Biochemist: Arginine stands out at this site, recurring along the helices of our target, a DUF4258 domain-containing protein from Calditrichota. The binder is an antibody Fv, with each chain numbered sequentially.

The target sequence is: MTHTTLSRHAQQRTGDRGISRVMIDAALAFGQKQRSDGSLYYIMTRRAVRDMLRVFQPDNPDRYRGLVVVCSPDKRTVITCFKNDNWTRKIRHKR

The starting heavy and light chains are: VH: QVQLKESGPGLVAPSQSLSITCTVSGFSLSDVHINWVRQPPGKGLEWLGMIWSDGDTSYNSALKSRLSISKDNSKSQVFLKMNSLHTDDTARYYCARSYSGPFKYWGQGTTLTVSS VL: DIQMTQSPASLSASVGETVTITCRASGNIDDELAWYQQKQGKSPQLLVYYADILLDGVPSRFSGSGSGTQYSLKINSLQPEDFGSYYCQHFSDETTTFGGGTKLEIK

The predicted pose of the binder on its target:
């Protein structure tokens, strides 16, 4: 896992979006895995953050929620990463 | 280092309004939510409401008609206003940081006494 | 709104004893429950995330348990520094509710 390579696009996202390598590694370890469009998605759901907290407690763990890491199918390359900034708005608008 | 500190008037007469300021450091108000919690002397904790990272608010339904929470991100300040004060609003008032979980970081609290 | 009923309201115990504090929710809260300790004159301090996850630095004599609507905080082998007040909290993305508190006093 710690040997997964970041693409140039993913490296740029860590600088631009405040997503650290530690956060990416957490998503690869604890994220909910989904396949979509030939890629692997690792999604830091509320349950994934809860699972992370059992073994790793960073200073602001709730900021990990909503992180999505997209990998190549062989899991060797992180293609991109982003945060789903809509979590709080989705919950507020659930009716 | 994450810090929150409340400041307020200390003593206020009944029927008047309260304004308490939470000043934060070590993080941006655009990244977190700030909650207000009060504790009457010898009593338990009561959540009053919160302001979201994006400026939306949520309030304790029992107190909603008297409460207003706002913030100024550039000054790192969050404001609690409460109208029509009663003596039973006497309490220690805390601000606390969250995002979608429990409150790990709290201010020290500031005491408000409502008395004639 | 979810209501939290915490019991007992007060509890006397001796150093070395084991105590349990209980919190009941008015509906299923799916482990979205935290426990806090508050020493006299101090701010609350988070002990437990998500019903059973101990915050780093909290002594292992503390443990949380439960699911659904019934939750407990257990303190094994009480130490002098454990006396104070304890609160459960249901947390959600929009609102939160505290239990009424338990004052733990030295016998």
């Amino acid at each position: 896992m710690t040997h997964t390579t970041l693409s140039r696009h993913a490296q740029q996202r860590t600088g631009d979006r405040g997503i650290s390598r530690v956060m990416i590694d957490a998503a690869l370890a604890f994220g909910q895995k989904q396949r979509s469009d030939g890629s692997l998605y690792y999604i830091m759901t509320r349950r994934a953050v809860r699972d992370m907290l059992r073994v790793f407690q960073p200073d602001n763990p709730d900021r990990y929620r909503g992180l999505v890491v997209v990998c190549s199918p062989d899991k060797r390359t992180v293609i991109t990463c982003f945060k789903n900034d809509n979590w709080t708005r989705k919950i507020r608008h659930k009716r | 280092q994450v810090q929150l500190k409340e400041s307020g008037p200390g003593l206020v007469a009944p029927s008047q309004s309260l304004s308490i300021t939470c000043t934060v450091s070590g993080f941006s108000l655009s990244d977190v939510h700030i909650n207000w919690v009060r504790q009457p002397p010898g009593k338990g904790l009561e959540w009053l409401g919160m302001i979201w990272s994006d400026g939306d608010t949520s309030y304790n339904s029992a107190l909603k008609s008297r409460l207003s929470i706002s913030k100024d991100n550039s000054k790192s300040q969050v404001f609690l206003k409460m109208n029509s004060l009663h003596t039973d609003d006497t309490a220690r008032y805390y601000c606390a940081r969250s995002y979608s979980g429990p409150f790990k970081y709290w201010g020290q609290g500031t005491t408000l006494t409502v008395s004639s | 709104d979810i209501q939290m009923t915490q019991s007992p309201a007060s509890l006397s115990a001796s150093v070395g004893e084991t105590v349990t504090i209980t919190c009941r929710a008015s509906g299923n809260i799916d482990d979205e429950l935290a426990w806090y300790q508050q020493k006299q004159g101090k701010s609350p301090q988070l002990l437990v995330y998500y019903a059973d996850i101990l915050l780093d630095g909290v002594p292992s004599r503390f443990s949380g348990s439960g699911s659904g609507t019934q939750y407990s905080l257990k303190i094994n082998s009480l130490q002098p520094e454990d006396f104070g007040s304890y609160y459960c909290q249901h947390f959600s993305d929009e609102t939160t509710t505290f239990g009424g508190g338990t004052k733990l006093e030295i016998k």

How does the Fv sit?

Structural biologist: The structures and binding effects we discuss are all inferred by computation, not measured. The light chain lies against the target helix carrying R46, R50, L53 and R54, and reaches Q57 in the following loop. The heavy chain meets the stretch from D59 to R65, and both chains approach the region around R89 and R92.

Biochemist: What happens in the mutant combining light D31->E in CDR-L1 with light E94->Q in CDR-L3?

Structural biologist: It is predicted to bind more tightly and becomes the current lead. Light E31 keeps the salt bridge to target R50. Light Q94 rests against target R92, as the glutamate did, and adds a hydrogen bond to the backbone of I91. An amide can donate to a backbone carbonyl where a carboxylate cannot, which may help, but neither change can be credited alone.

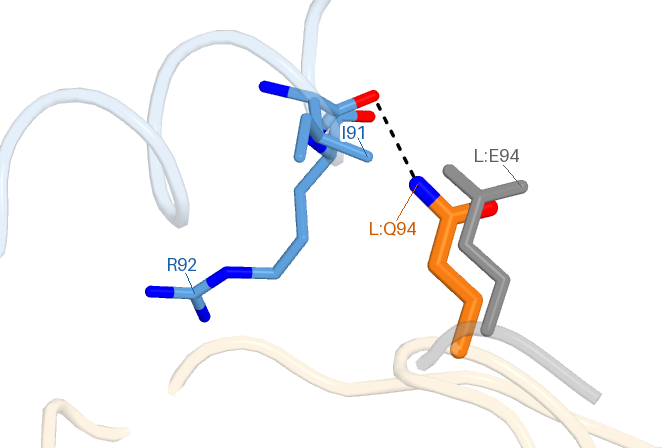
Light E94->Q beside target I91 and R92, with the old side chain gray, the new one orange and target residues blue. Each close-up shows one of several predicted models, with close polar atoms joined by dashes; the text follows the consensus of the predictions, so the two can differ.

Biochemist: And heavy D31->G, in CDR-H1?

Structural biologist: That is predicted to be neutral, so the current lead stays. The aspartate lies against target R63, with a salt bridge and a backbone hydrogen bond, whereas glycine only grazes N60 and R63. Light D30 meanwhile gains a salt bridge to target R46, which may offset the loss.

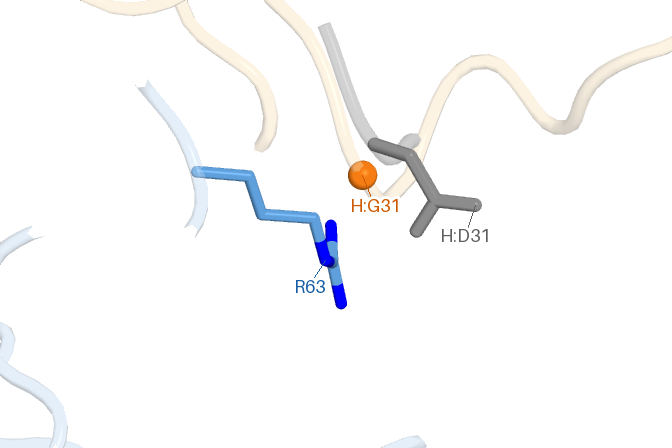
Heavy D31->G with target R63.

Biochemist: What about reversing a charge in CDR-H2, with heavy D56->K?

Structural biologist: Predicted binding is about the same, and the change is not kept. The aspartate's packing and salt bridge with target R92 disappear, and lysine finds no lasting partner. Light Q94 loses its bond to target I91, while light Y50 trades packing on R46 for a hydrogen bond to D62. The heavy D56 ion pair seems dispensable here.

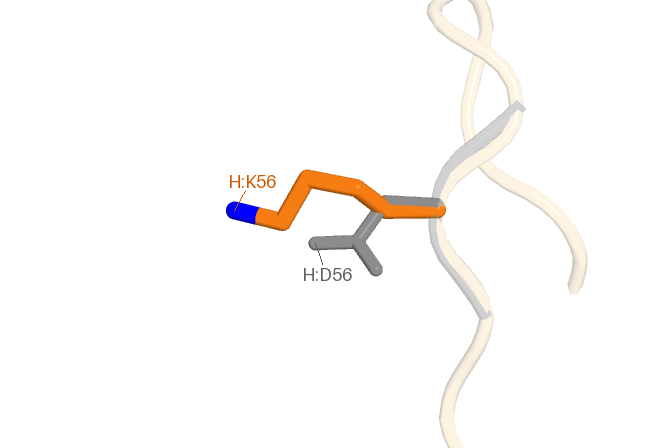
Heavy D56->K, with the old binder laid onto the new pose and no target residue near enough to draw.

Biochemist: How does heavy Y105->N, in CDR-H3, fare?

Structural biologist: It is predicted to be harmless but no improvement, so we leave it. The tyrosine touches and hydrogen-bonds to target D59, and the shorter asparagine holds no stable contact. Heavy Y99 takes over both roles and also meets N60, which may compensate, although heavy D31 lets go of R63.

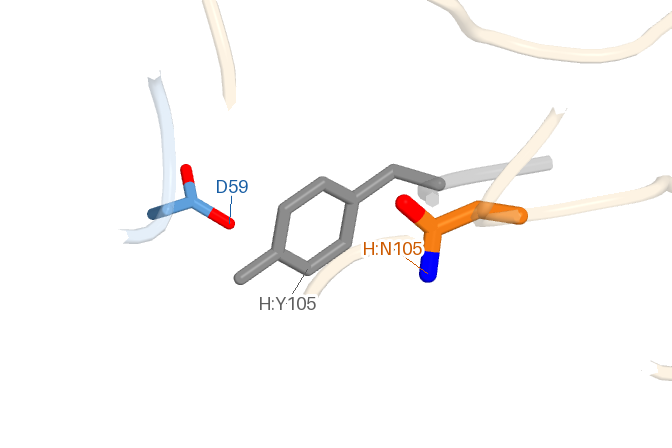
Heavy Y105->N with target D59.

Biochemist: Suppose CDR-L2 takes light Y50->R together with light D52->N?

Structural biologist: This mutant is predicted to bind far more weakly and is dropped. In the current lead, light Y50 lies against target R46, R50 and L53, and light D52 pairs with R54. The mutant has no reliable modelled placement, so its contacts cannot be read. Adding a positive charge and removing a negative one beside an arginine-rich helix plausibly brings repulsion, though this mutant cannot divide the blame.

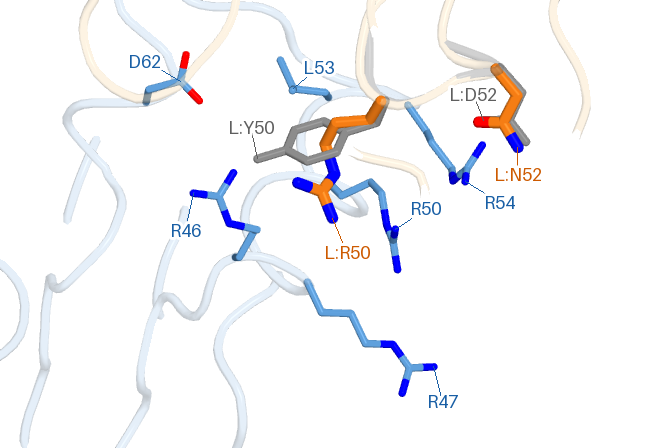
Light Y50->R and D52->N laid onto the earlier design's pose, with target R46, R47, R50, L53, R54 and D62.

Biochemist: Further along that loop, what of light L55->I with light D56->L?

Structural biologist: Together they are computed to be neutral, and neither is adopted. Leucine and isoleucine at light 55 both merely brush target Q57. Light L56 loses the aspartate's packing against Q57 but keeps the backbone hydrogen bond, which needs no particular side chain.

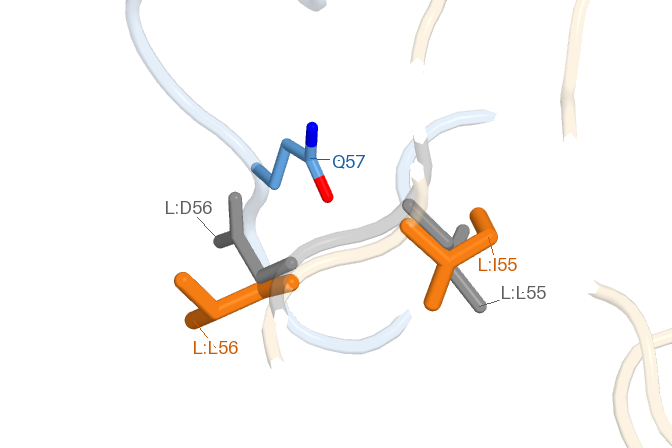
Light L55->I and D56->L with target Q57.

Biochemist: Back on the heavy chain, what does D56->E do?

Structural biologist: It performs on a par with the current lead in silico and is not retained. The longer glutamate keeps the salt bridge to target R92 but not the packing. Since lysine is tolerated too, this position appears undemanding.

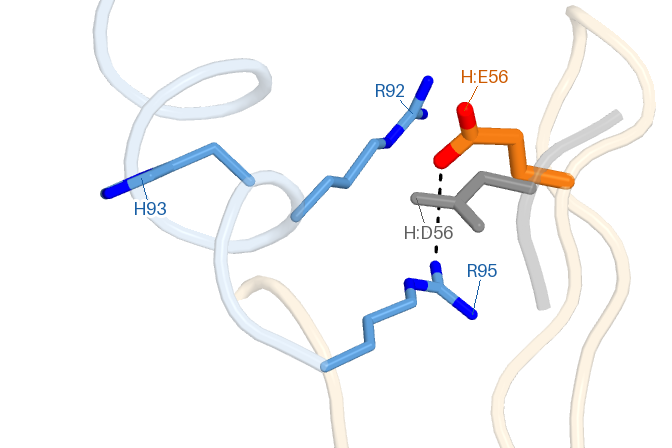
Heavy D56->E with target R92, H93 and R95.

Biochemist: What does light T96->S, in CDR-L3, do?

Structural biologist: It is predicted to be strongly beneficial, and this mutant becomes the current lead. Neither threonine nor serine has a persistent contact with the target, so direct contacts do not explain the gain. Elsewhere, heavy D31 moves its backbone hydrogen bond from target R63 to N60 and stops packing on R63. Heavy H33 replaces heavy Y99 against D62, and Y99 reaches L53. Removing a methyl group may let neighboring loops settle differently.

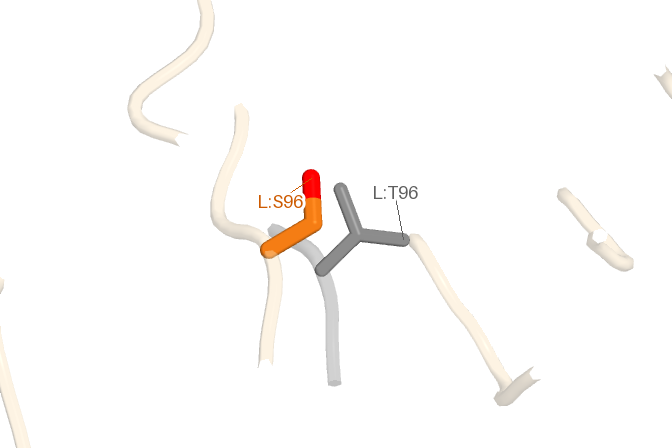
Light T96->S, with no target residue near enough to draw.

Biochemist: With that in place, how about light D56->Y?

Structural biologist: The change is computed to be unfavorable and is discarded. Tyrosine keeps the packing and backbone bond with target Q57 and adds hydrogen bonds to the backbone of V55 and F56, while light Y50 gains contact with L53. But heavy H33 leaves target D62, and heavy Y99 loses L53 and its bond to the Q57 backbone. Accommodating the ring may cost the heavy chain more than it gains locally.

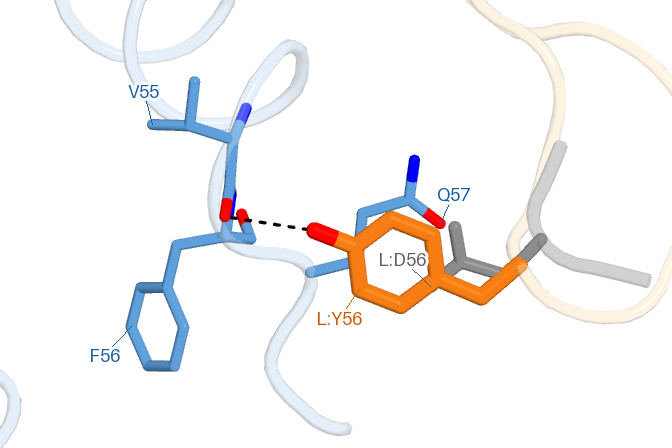
Light D56->Y with target V55, F56 and Q57.

Biochemist: And light Y50->R by itself?

Structural biologist: It underperforms badly in silico, so the tyrosine stays. Its ring lies against target R50 in the current lead, and with arginine there the complex has no dependable pose. An aromatic face suits an arginine neighbor, whereas another positive charge probably repels it. This change alone suffices for a large predicted loss, leaving the effect of light D52->N unknown.

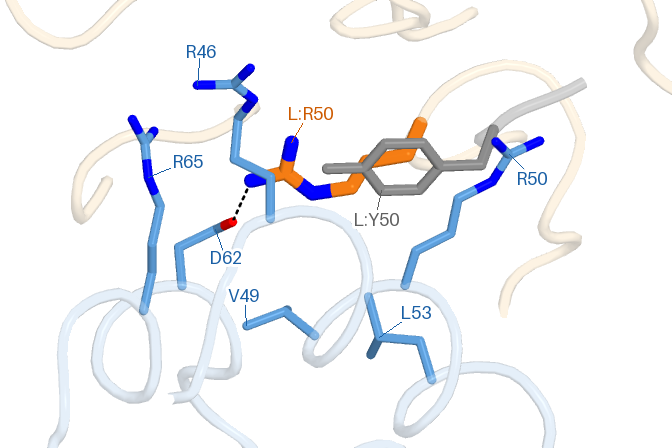
Light Y50->R with target R46, V49, R50, L53, D62 and R65.

Biochemist: What about exchanging aromatics in CDR-H2, heavy W52->Y?

Structural biologist: The mutant is predicted to bind more weakly, so we keep tryptophan. Both rings rest on target R92. With tyrosine, however, heavy D56 no longer packs on R92, heavy H33 leaves D62 and heavy Y99 leaves L53, although light I53 gains R50. The broader indole may support the arginine and the surrounding fit better.

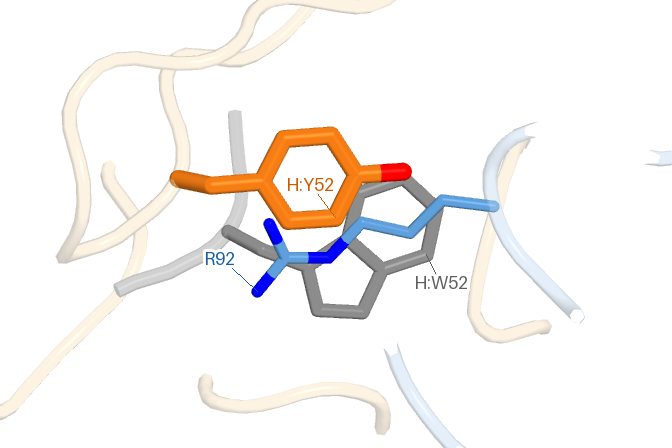
Heavy W52->Y with target R92.

Biochemist: Does removing a hydroxyl matter, as in heavy Y99->F in CDR-H3?

Structural biologist: It is predicted to be neutral, and the current lead stands. Tyrosine touches target L53 and P61 and hydrogen-bonds to the backbone of Q57 and P58. Phenylalanine retains only the P61 contact, while light Y49 gains a hydrogen bond to Q57. The ring against proline may be the useful part.

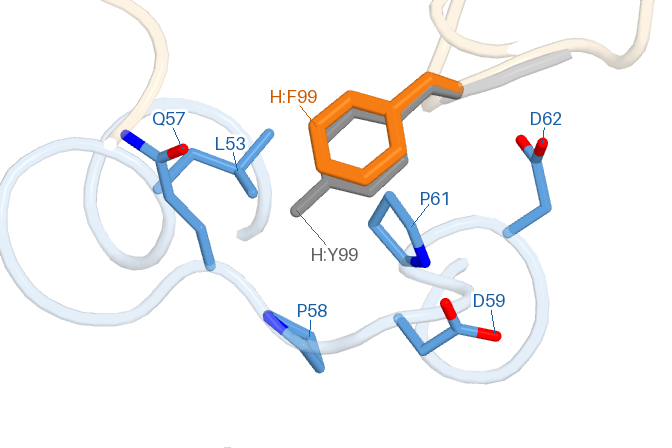
Heavy Y99->F with target L53, Q57, P58, D59, P61 and D62.

Biochemist: How does light I53->F, in CDR-L2, turn out?

Structural biologist: It is predicted to be severely deleterious and is rejected. Isoleucine nestles against target R54, but the phenylalanine mutant cannot be placed on the target with confidence. Both are hydrophobic, so I suspect shape: a larger, rigid ring may not fit this close to the helix.

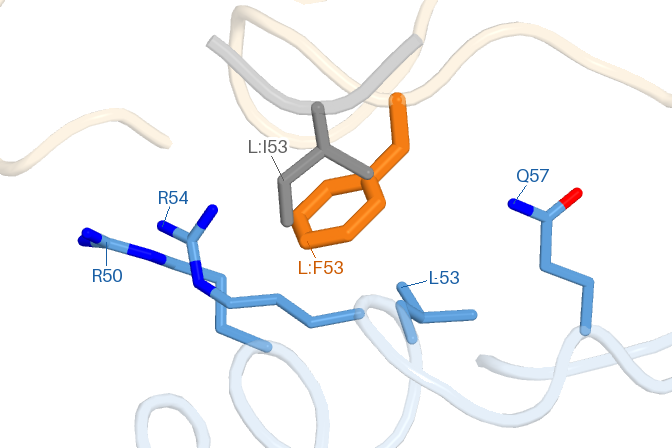
Light I53->F with target R50, L53, R54 and Q57.

Biochemist: And heavy P102->A, within CDR-H3?

Structural biologist: This mutant outperforms the current lead in silico and replaces it. Neither residue holds a steady contact with the target. Light Y49 now touches and hydrogen-bonds to target Q57, and light Y50 gains L53, while heavy Y99 gives up L53 and the Q57 backbone. Releasing proline's backbone constraint may let the loop adjust, but the cause is uncertain.

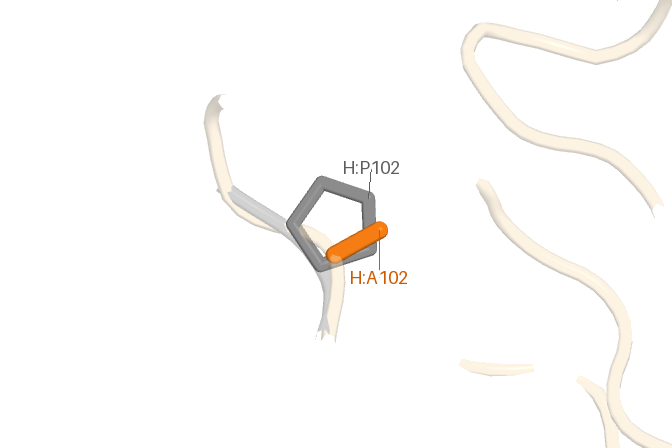
Heavy P102->A, with no target residue near enough to draw.

Biochemist: What follows from light D56->Q?

Structural biologist: Predicted binding is essentially unchanged, so the aspartate remains. Glutamine keeps the backbone hydrogen bond to target Q57 but loses the packing and the side-chain bond. As with leucine, that suggests those side-chain contacts matter little.

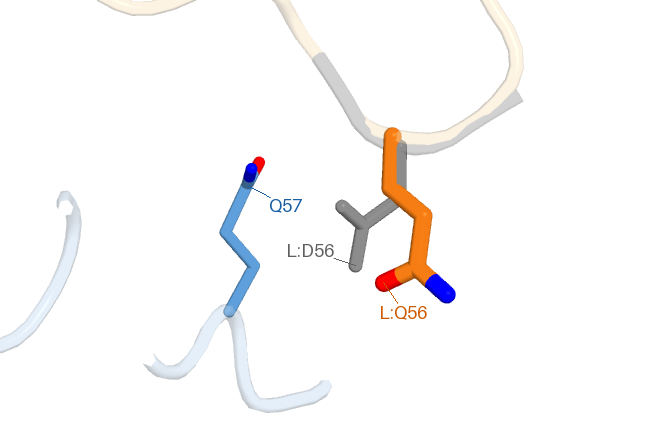
Light D56->Q with target Q57.

Biochemist: Which design comes out best overall?

Structural biologist: The one carrying light D31->E, E94->Q and T96->S with heavy P102->A. It is predicted to bind far more tightly than the starting Fv, with a confidently modelled interface.

Its sequences are: VH: QVQLKESGPGLVAPSQSLSITCTVSGFSLSDVHINWVRQPPGKGLEWLGMIWSDGDTSYNSALKSRLSISKDNSKSQVFLKMNSLHTDDTARYYCARSYSGAFKYWGQGTTLTVSS VL: DIQMTQSPASLSASVGETVTITCRASGNIDEELAWYQQKQGKSPQLLVYYADILLDGVPSRFSGSGSGTQYSLKINSLQPEDFGSYYCQHFSDQTSTFGGGTKLEIK

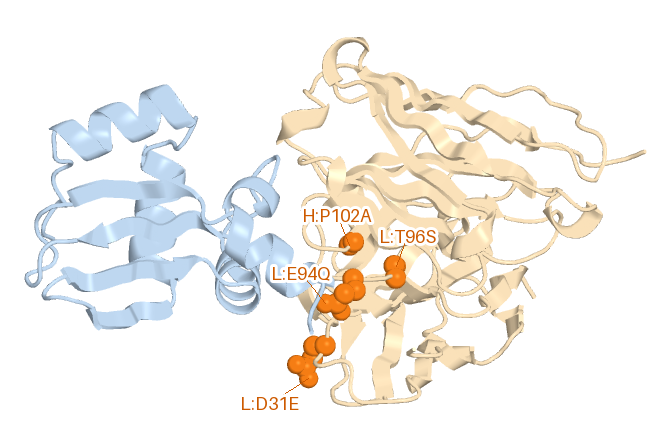
The whole final complex, with the target pale blue, the binder pale orange and side chains that differ from the start as orange spheres.

Biochemist: So what does this target want from a binder?

Structural biologist: The predictions favor acids and well-fitted nonpolar side chains against its arginines. Light D30, E31, E32, D52 and D93 pair with target R47, R50, R46, R54 and R65, and heavy D54 and D56 with R89 and R92, though most of these pairs are untested individually. The clearest preferences are tyrosine at light 50 against target R50 and L53, compact isoleucine at light 53 against L53 and R54, and tryptophan at heavy 52 against R92.

The models also favor an aromatic ring at heavy 99 on target P61 and, as a pair, light E31 and Q94, whose amide reaches the I91 backbone. Smaller residues at light 96 and heavy 102 are predicted to help indirectly, while heavy 31, 56 and 105 tolerate the substitutions tried. The predictions argue against arginine at light 50, bulky rings at light 53 or 56, and a smaller ring at heavy 52.